# Side-chain replacements in a minibinder against a DEAD/DEAH box helicase

The target is a DEAD/DEAH box helicase from Alphaproteobacteria, possibly a single domain of it.

Target sequence: MPLLVHRRCEEPMFSISNSIAYENLMVQAKTAKTSAIRDVLGPSCWIDVEGRGQEKWCPQEGEMLLGMLRQLRQQGVVPDFYIVTPFVVVQDRIREMLRSSGLLDEWVENPFAWVYERVGTVHTVQGREAEAVFFVLGAPNAEQRGARGWAGGRPNLLNVAVTRAKEAVYIIGNRTLWKSAGVFQSLDKLMP

Starting binder: DKLKILILIVIKLHEFKNSLLKAYFGDDIDDDDGDGSDEYYDFKKSINDIMDIIVNLLIKILQ

The two are predicted to dock like this:
């Protein structure tokens, strides 16, 4: 009657050379010049959102953004994007909305760190690139013309949004009100 | 990507407009408050009209 010696399972070990091979495969996949985000959301465009809000925040722009992000999550797309806005109050509301939504919980490793790093104004973005950028305009009310004029008079705000996007940029905001604001007047002529 | 190139050109045109306004009228005018003179707004309108023509031509040329 064998009183036995138990066998234990093999433990897999990763080496430095295996790690390099995985990174090379990842690089090769990226050079195929496909965009999972663009395949789901379509080409770069200005998404016209009408709404009303307080302190430059537009809840309807928030709901549009969340809807687009949910489509990406449902398709299992890697969330390789930035969310950029002209206004700190809009940045703060987007961050709060994302943190409270639960959207990122099973999609990224650390949702709070992700939101801190990926949602911001021009000053929070530091020369990094992503597959896509969402540019959330805010200032949805007619009386906020001054805020829209301020942003439109600073072409660098749009420049940051466009230059951070490798594959697609999605402008989210009130097109009728924003198309009279500086650089956004010319953008309206160009974008679908 | 033609669209990205056109957007970047338009951004540069608006930077040039801002530089012209600064050179002729200085830094202290705030467009949003209506703070400028009649000459400032006439000049700004003329620049904006020229820029609209340029943007329309760029779209036609690059299509």
């Amino acid at each position: 009657m064998p009183l036995l010696v138990h066998r234990r399972c093999e433990e897999p070990m990763f080496s430095i050379s295996n790690s390099i091979a995985y990174e090379n495969l990842m690089v090769q996949a990226k050079t195929a010049k496909t965009s999972a985000i663009r395949d789901v959301l379509g080409p770069s465009c200005w998404i016209d959102v009408e709404g009303r809000g307080q302190e430059k925040w537009c809840p309807q722009e928030g709901e549009m953004l969340l809807g687009m992000l949910r489509q990406l999550r449902q398709q299992g797309v890697v969330p390789d994007f930035y969310i950029v806005t002209p206004f700190v109050v809009v940045q703060d509301r987007i961050r709060e909305m994302l943190r409270s939504s639960g959207l990122l919980d099973e999609w990224v490793e650390n949702p709070f760190a992700w939101v801190y790093e990926r949602v911001g104004t021009v000053h929070t973005v530091q020369g990094r690139e992503a597959e896509a950028v969402f540019f959330v305009l805010g200032a949805p009310n007619a009386e906020q013309r001054g805020a829209r004029g301020w942003a439109g008079g600073r072409p660098n705000l749009l420049n940051v949004a466009v230059t951070r996007a490798k594959e697609a940029v999605y402008i989210i905001g009130n097109r009728t009100l924003w198309k009279s604001a500086g650089v956004f007047q010319s953008l309206d002529k160009l974008m679908p | 990507d033609k669209l990205k190139i056109l957007i970047l050109i338009v951004i540069k045109l608006h930077e040039f407009k801002n530089s012209l306004l600064k050179a002729y009228f200085g830094d202290d005018i705030d467009d949003d408050d209506g703070d400028g003179s009649d000459e400032y707004y006439d000049f700004k309108k003329s620049i904006n009209d020229i820029m609209d023509i340029i943007v329309n031509l760029l779209i036609k040329i690059l299509q």

All structures and binding effects here are computed predictions, untested in the lab.

## Around target Lys189, Ser186 and Leu190

Step 1, Asp27Pro/Asn56Asp, scores about level with the starting design, which stays the reference. Binder position 27 is in the loop and has no lasting target contact as either residue. On helix 2, Asn56 only grazes target Lys189, whereas Asp56 forms a salt bridge with it, and binder Asp52 gains a hydrogen bond to target Gln185. The charges are complementary, yet the pair brings no predicted gain.

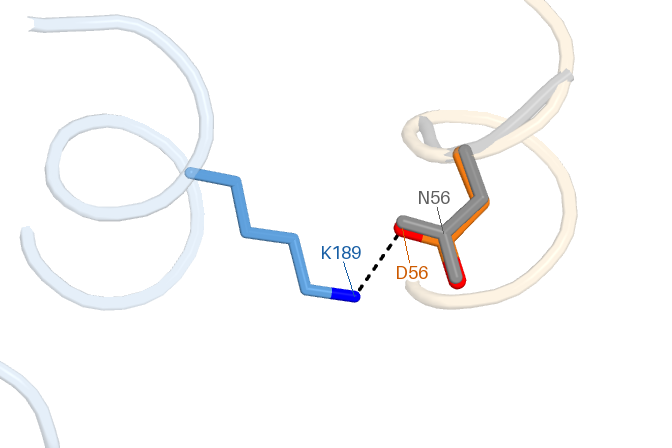
Asn56Asp beside target Lys189, with the old side chain in gray, the new one in orange and target residues in blue. These views use one predicted model apiece and draw its polar contacts as dashes; the discussion ignores those that don't recur across predictions.

Step 2 tries Val10Leu/His14Gln/Val55Ser and scores far below the reference. The variant has no reliable docked position, so only the old contacts can guide us. On helix 1, Val10 rests against target Ser186 and Leu190, while His14 lies against target Pro155, Gly182 and Val183 and hydrogen-bonds to Ser186. Val55 on helix 2 leans on target Lys189. Extra bulk at 10, a lost ring at 14 or polarity at 55 could each be responsible.

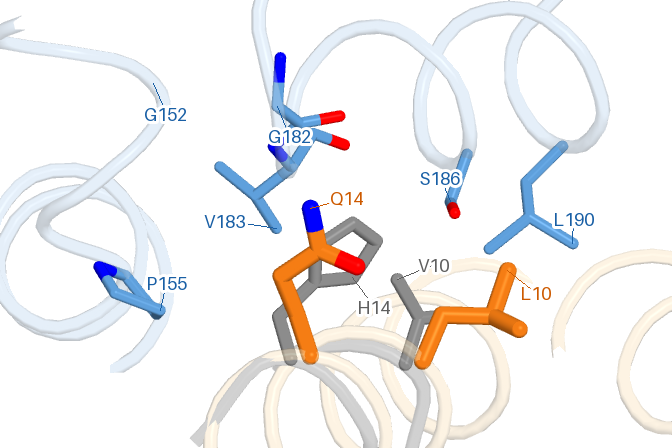
His14Gln and Val10Leu laid onto the earlier design's pose, near target Pro155, Gly182, Val183, Ser186 and Leu190.

With Leu3Trp/Glu15Gln/Val55Leu, step 3 scores below the reference. Near the start of helix 1, Leu3 sits against target Leu190 and Met191, but the larger Trp3 meets Ser44 and Val169 instead. Leu55 likewise changes partners, from target Lys189 to Ser186, while Gln15 keeps the contact Glu15 has with target Pro155. The enlarged side chains may fit their original sites poorly.

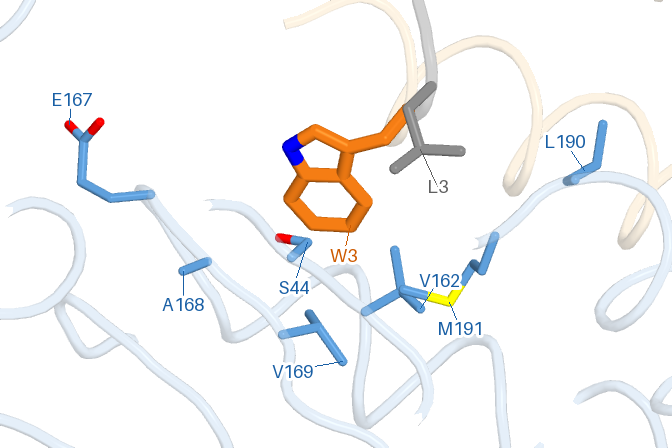
Leu3Trp among target Ser44, Val169, Leu190 and Met191.

Step 4 is Leu3Phe/Val10Leu, which scores far below the reference. Both replacements enlarge hydrophobic side chains that touch target Leu190, and the model can no longer place the binder with confidence. Val10Leu is shared with step 2, so crowding at position 10 is a reasonable suspicion, although Phe3 may contribute.

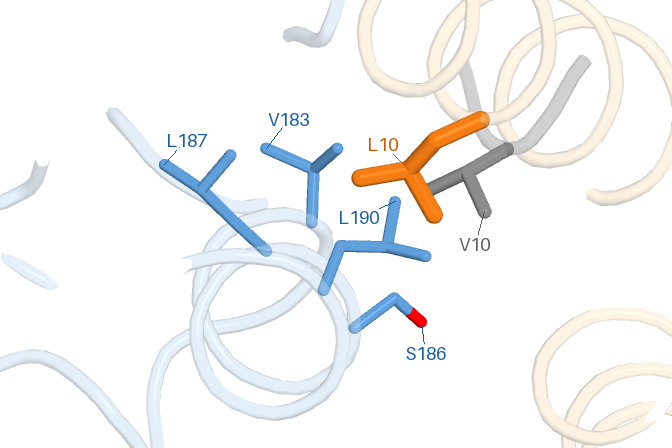
Val10Leu beside target Val183, Ser186, Leu187 and Leu190.

Ile5Leu/Leu6Gln/Asn56Asp, in step 5, scores above the reference and takes its place. On helix 1, position 5 stays clear of the target, and Gln6 lies against target Leu190 as Leu6 did, presumably through its methylene groups. Asp56 again pairs with target Lys189, while binder Asp32 loses its hydrogen bond to the backbone of target Trp150. The same salt bridge brought no net gain in step 1, so it cannot simply be given the credit.

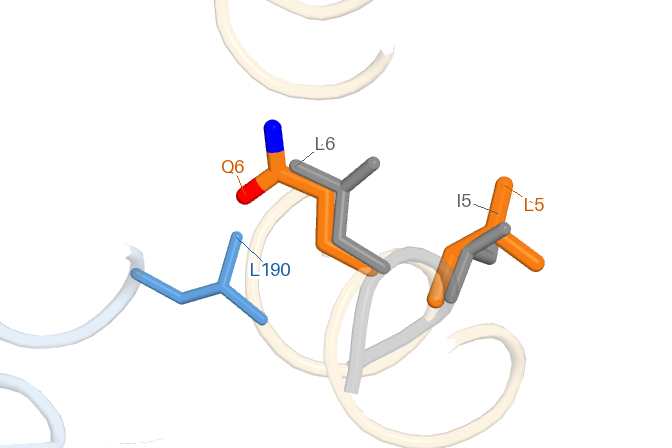
Leu6Gln and Ile5Leu with target Leu190.

Step 6, His14Arg/Val55Asp, scores far below the new reference, and the complex has no dependable arrangement. Arginine swaps the compact ring between target Pro155, Gly182 and Val183 for a long, charged chain. Aspartate puts a charge where Val55 touches target Lys189 and Leu190. An acid near a lysine sounds attractive, but this position may need a nonpolar surface. Neither replacement is tested alone.

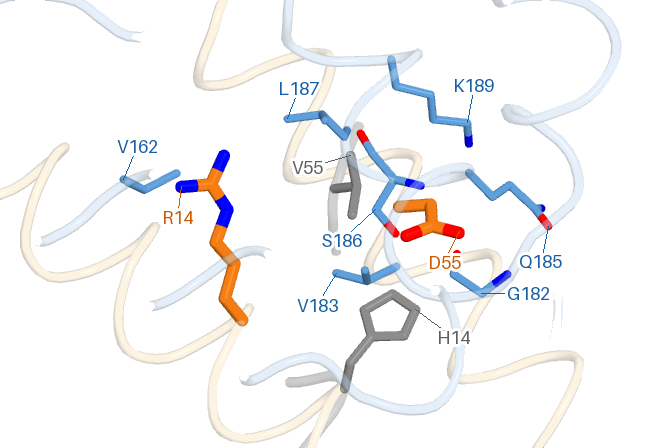
His14Arg and Val55Asp laid onto the earlier design's pose, near target Gly182, Val183, Ser186 and Lys189.

In step 7, Leu3Met/Asn18Asp/Asp32Tyr scores far below the reference. Met3 keeps target Leu190 and Met191 and adds Ser44 and Pro192, while Tyr32 gives up the faint contact of Asp32 with target Gly146. Asn18 on helix 1 hydrogen-bonds to the backbone of target Gly153, but Asp18 lies against Pro155 instead. The whole binder shifts: Val10 leaves target Ser186 and Leu190, and His14 leaves Gly182, though new contacts form elsewhere. Aspartate lacks asparagine's side-chain hydrogen-bond donor, which might help explain the shift.

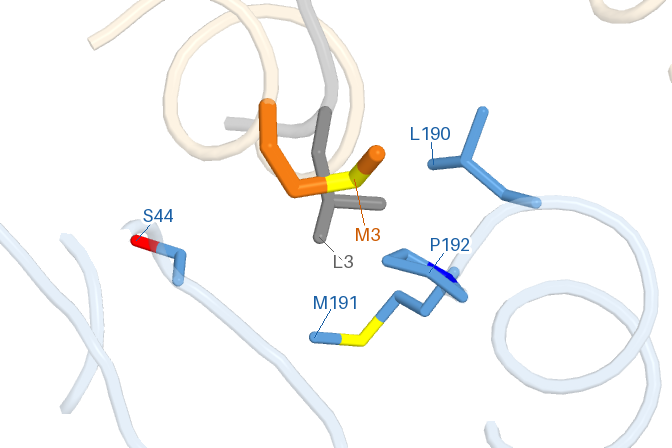
Leu3Met near target Ser44, Leu190, Met191 and Pro192, with the old binder laid onto the new pose.

Step 8 makes Met51Ile/Asp52Ser/Leu62Phe on helix 2 and scores above the reference, so all three are kept. In the outgoing reference, Asp52 has a salt bridge to target Lys189. Ser52 hydrogen-bonds to that lysine through both its side chain and its backbone. Ile51 just brushes target Ser186, which Met51 did not steadily reach, and position 62 stays off the target. With Asp56 already supplying a charge, a small hydroxyl may suit position 52, but its share of the gain is unknown.

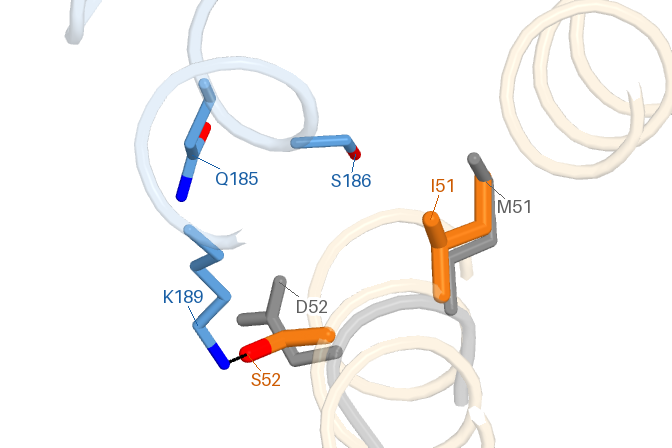
Asp52Ser and Met51Ile beside target Gln185, Ser186 and Lys189.

## Helix 1 along target Val162, Leu187 and Leu190

Ile7Met/Asp56His scores below the reference in step 9. Met7 touches the same target residues as Ile7, namely Val162, Leu187 and Met191, and binder Ile11 gains contact with Val162. The visible losses center on target Lys189. His56 rests against it without a salt bridge, the backbone hydrogen bond from binder Ser52 disappears, and binder Ile59 loses touch with it. That looser hold is a plausible cause, though methionine's flexibility could also cost something.

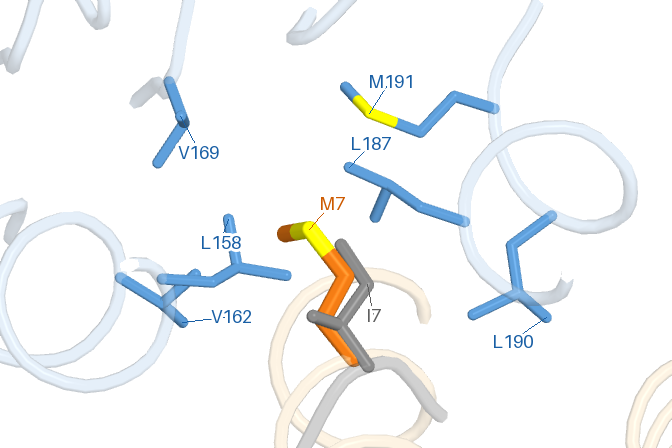
Ile7Met among target Leu158, Val162, Leu187, Leu190 and Met191.

Step 10, Gln6Val/Leu8Met, also scores below the reference. Val6 still meets target Leu190. Leu8 lies against target Val162 in this reference, whereas Met8 moves to Thr163, and binder His14 loses target Gly182. Valine favors helices less than glutamine does, and methionine gives up a hydrophobic partner, so either could matter.

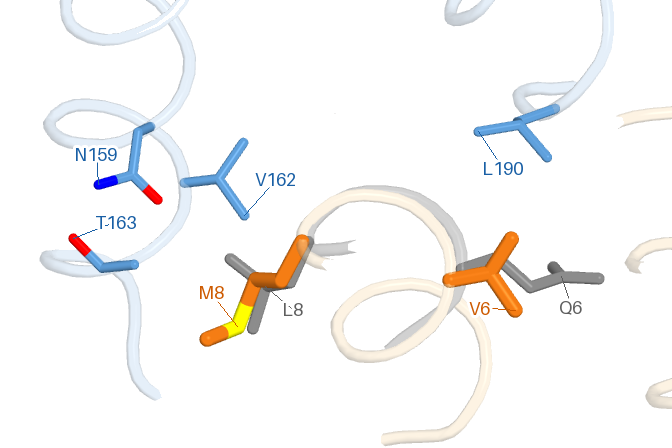
Leu8Met and Gln6Val with target Asn159, Val162, Thr163 and Leu190.

For step 11 the replacements are Val10Ala/Asn48Asp, and the variant scores above the reference and succeeds it. Where Val10 pressed against target Ser186 and Leu190, Ala10 only skims them and Val183. On helix 2, Asp48 comes lightly against target Gln185, which Asn48 did not steadily contact. Binder Ile7 loses target Met191, and Ser52 loses its backbone hydrogen bond, so added contact does not explain the result. Alanine may relieve crowding or stabilize the helix, consistent with both Leu10 variants, but Asp48 could contribute too.

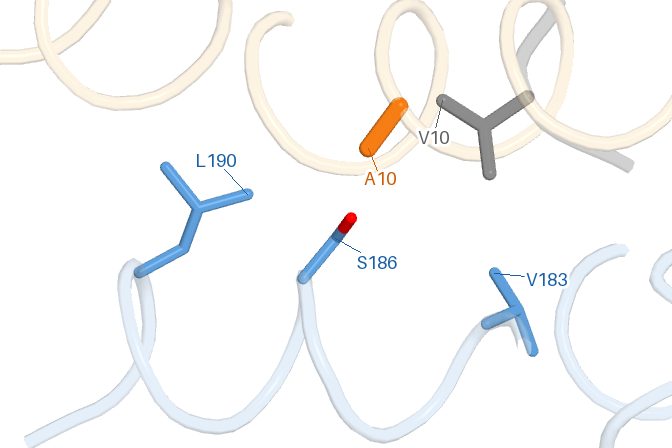
Val10Ala facing target Val183, Ser186 and Leu190.

Step 12 combines Ile7Phe/Asp32Lys/Asp56Asn and scores far below the reference. No trustworthy binding mode emerges. The replacements put a rigid ring where Ile7 fits against target Val162 and Leu187, reverse the charge of a loop residue touching target Trp150, and remove the acid paired with target Lys189. The starting design docks with Asn56, which points more toward the other two.

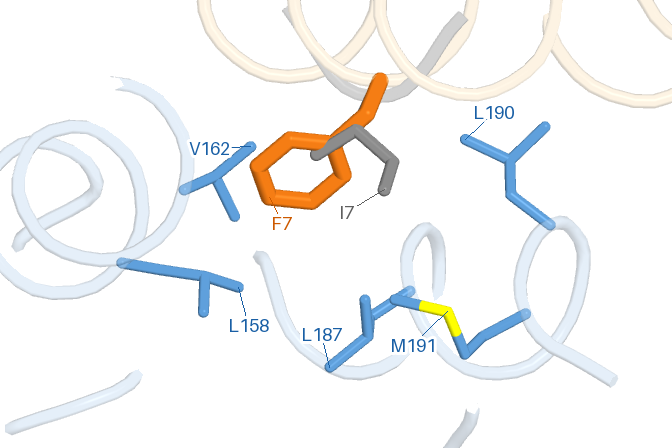
Ile7Phe among target Leu158, Val162, Leu187, Leu190 and Met191.

Leu3Asn/Ile7Tyr, step 13, scores far below the reference as well, again with the binder's placement unresolved. Asparagine takes away the hydrocarbon surface that meets target Leu190 and Met191, and tyrosine brings a ring and a hydroxyl to Val162 and Leu187. Together with step 12, this suggests that position 7 has little room for an aromatic, although both variants carry other changes.

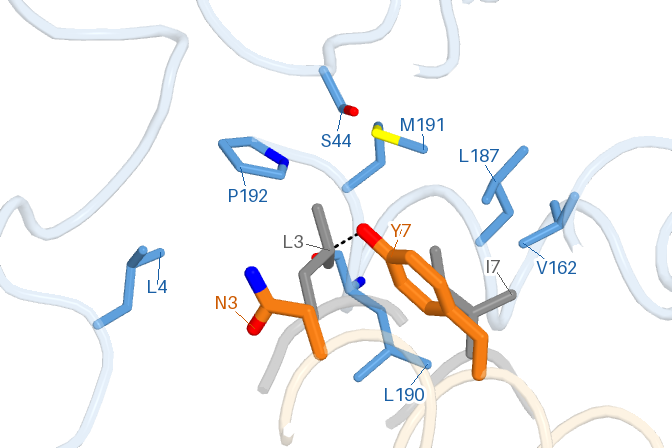
Ile7Tyr and Leu3Asn near target Ser44, Val162, Leu187, Leu190 and Met191.

## Target Pro155, Lys189 and the edges of the site

Step 14 introduces His14Phe/Glu15Tyr and scores below the reference. Phe14 keeps the contacts with target Pro155, Gly182 and Val183 but cannot make histidine's hydrogen bond to Ser186. Tyr15 stays on Pro155 and adds contact and a hydrogen bond with target Asn156, while binder Leu8 meets target Val162. These additions bring no net benefit, perhaps because histidine's combination of a ring and a polar nitrogen is worth more.

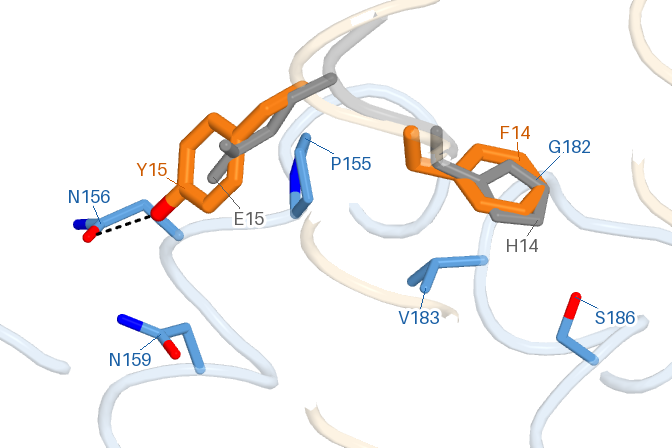
His14Phe and Glu15Tyr beside target Pro155, Asn156, Gly182, Val183 and Ser186.

In step 15, Ser52Gln/Ile59Glu scores below the reference. Gln52 touches target Lys189 but lacks serine's hydrogen bond. Farther along helix 2, Ile59 covers target Lys189 and Leu190, whereas Glu59 hardly reaches the lysine and forms no salt bridge. The variant appears to give up both a polar contact and hydrophobic cover without a useful charge pair in return.

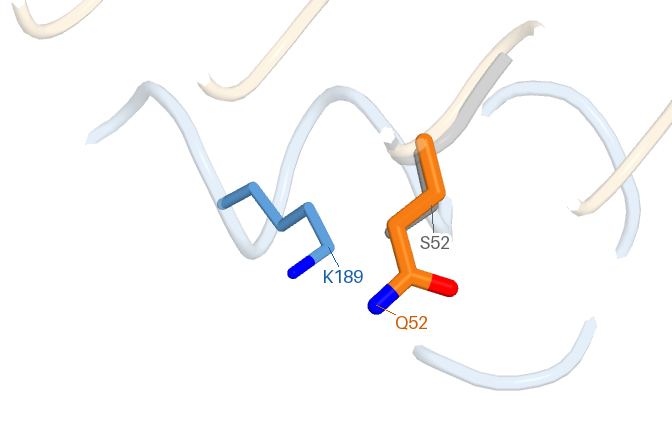
Ser52Gln next to target Lys189.

Glu15Asp/Asp32Gln/Asp56Gln puts the step 16 score below the reference. Asp15 remains against target Pro155, and loop position 32 moves from target Trp150 to Gly146. Gln56 retains only a glancing contact with target Lys189 in place of the salt bridge, and binder Ser52 loses its hydrogen bond there. As in step 9, removing Asp56 coincides with a disturbance at Ser52, hinting that the two hold the lysine together.

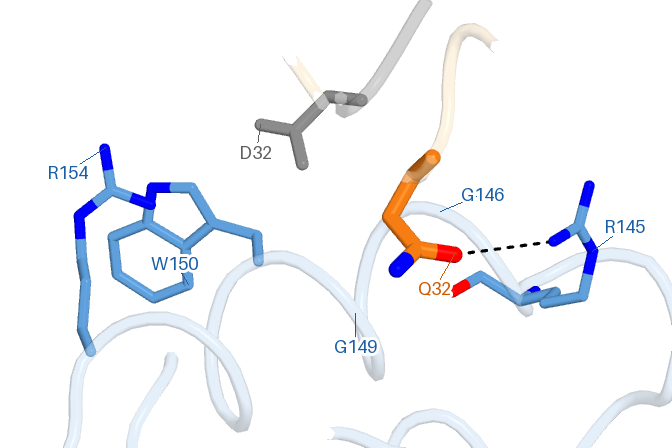
Asp32Gln near target Arg145, Gly146, Gly149, Trp150 and Arg154.

Step 17, Leu3Thr/Asn18Asp, scores far below the reference. The shorter Thr3 loses target Met191 and scarcely reaches Leu190. Asp18 lies loosely by target Gly153 and Pro155, without the backbone hydrogen bond that Asn18 makes. Both ends of the helix 1 contact face therefore loosen. Asn18Asp also appears in step 7, which adds to the suspicion against it without isolating it.

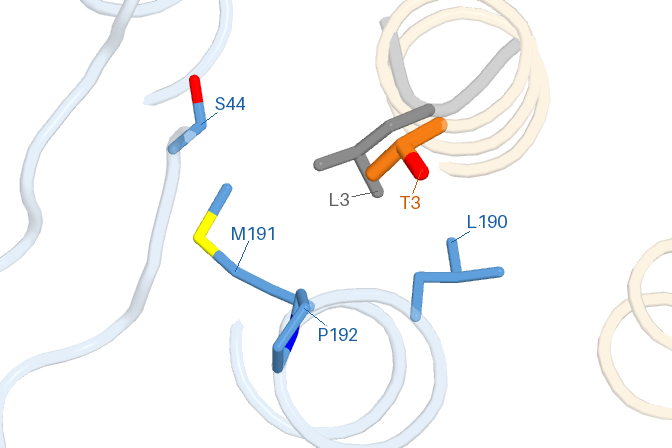
Leu3Thr near target Ser44, Leu190, Met191 and Pro192.

Step 18 changes the loop with Asp27Pro/Gly34Glu/Asp35Asn and scores about the same as the reference, which is retained. None of these positions has a persistent target contact before or after. Binder Asp31 picks up contact with target Gly153, with no evident benefit.

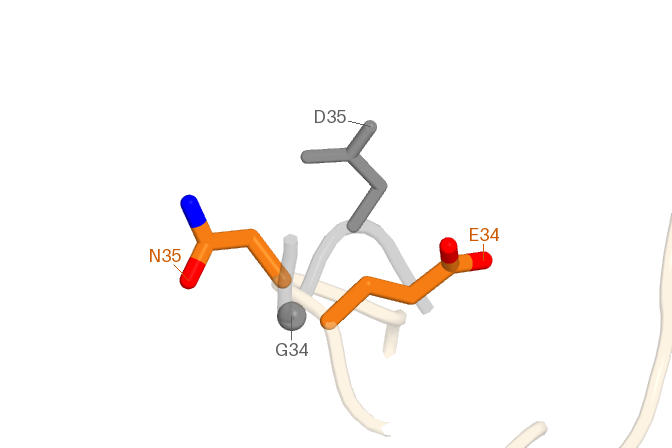
Gly34Glu and Asp35Asn, with no target residue close enough to be drawn.

## The resulting design and the target's preferences

The best design is the one from step 11, carrying Ile5Leu/Leu6Gln/Val10Ala/Asn48Asp/Met51Ile/Asp52Ser/Asn56Asp/Leu62Phe. It scores far above the starting design, and its interface is predicted with confidence.

Final binder: DKLKLQILIAIKLHEFKNSLLKAYFGDDIDDDDGDGSDEYYDFKKSIDDIISIIVDLLIKIFQ

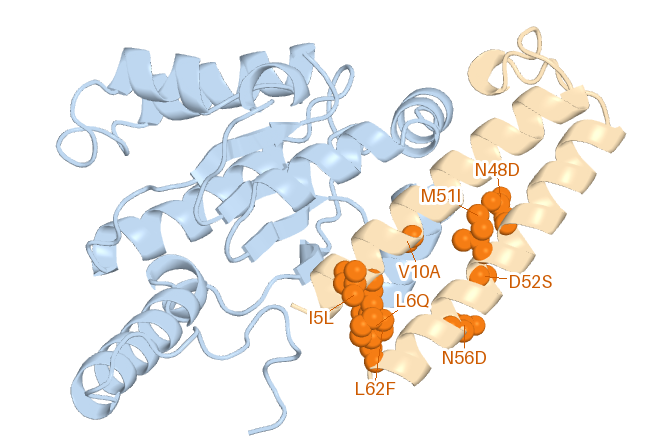
The whole final complex, with the target in pale blue, the binder in pale orange and side chains that differ from the start as orange spheres.

Every step changes several residues, so preferences at single positions are inferences. On helix 1, the predictions favor medium-sized aliphatic side chains: Leu3 against target Leu190 and Met191, and Ile7 against Val162 and Leu187. Glutamine is accommodated at 6, and a small residue is favored at 10. Farther along, the models favor His14, with ring contacts and a hydrogen bond to target Ser186, and Asn18, with its bond to the Gly153 backbone. Binder Ile11, against target Pro155, Leu158 and Asn159, and binder Lys4, bonded to the target Ala165 backbone, also carry the interface but are never varied.

On helix 2, the predictions favor surrounding target Lys189 with mixed chemistry: a small hydroxyl at 52, an acid at 56, and nonpolar Val55 and Ile59, which also cover Leu190. Loop positions 27, 34 and 35 seem tolerant of change.

The predictions argue against aromatic or small polar residues at 3, aromatics at 7, leucine at 10, replacing His14, aspartate at 18, and polar or charged residues at 55 and 59.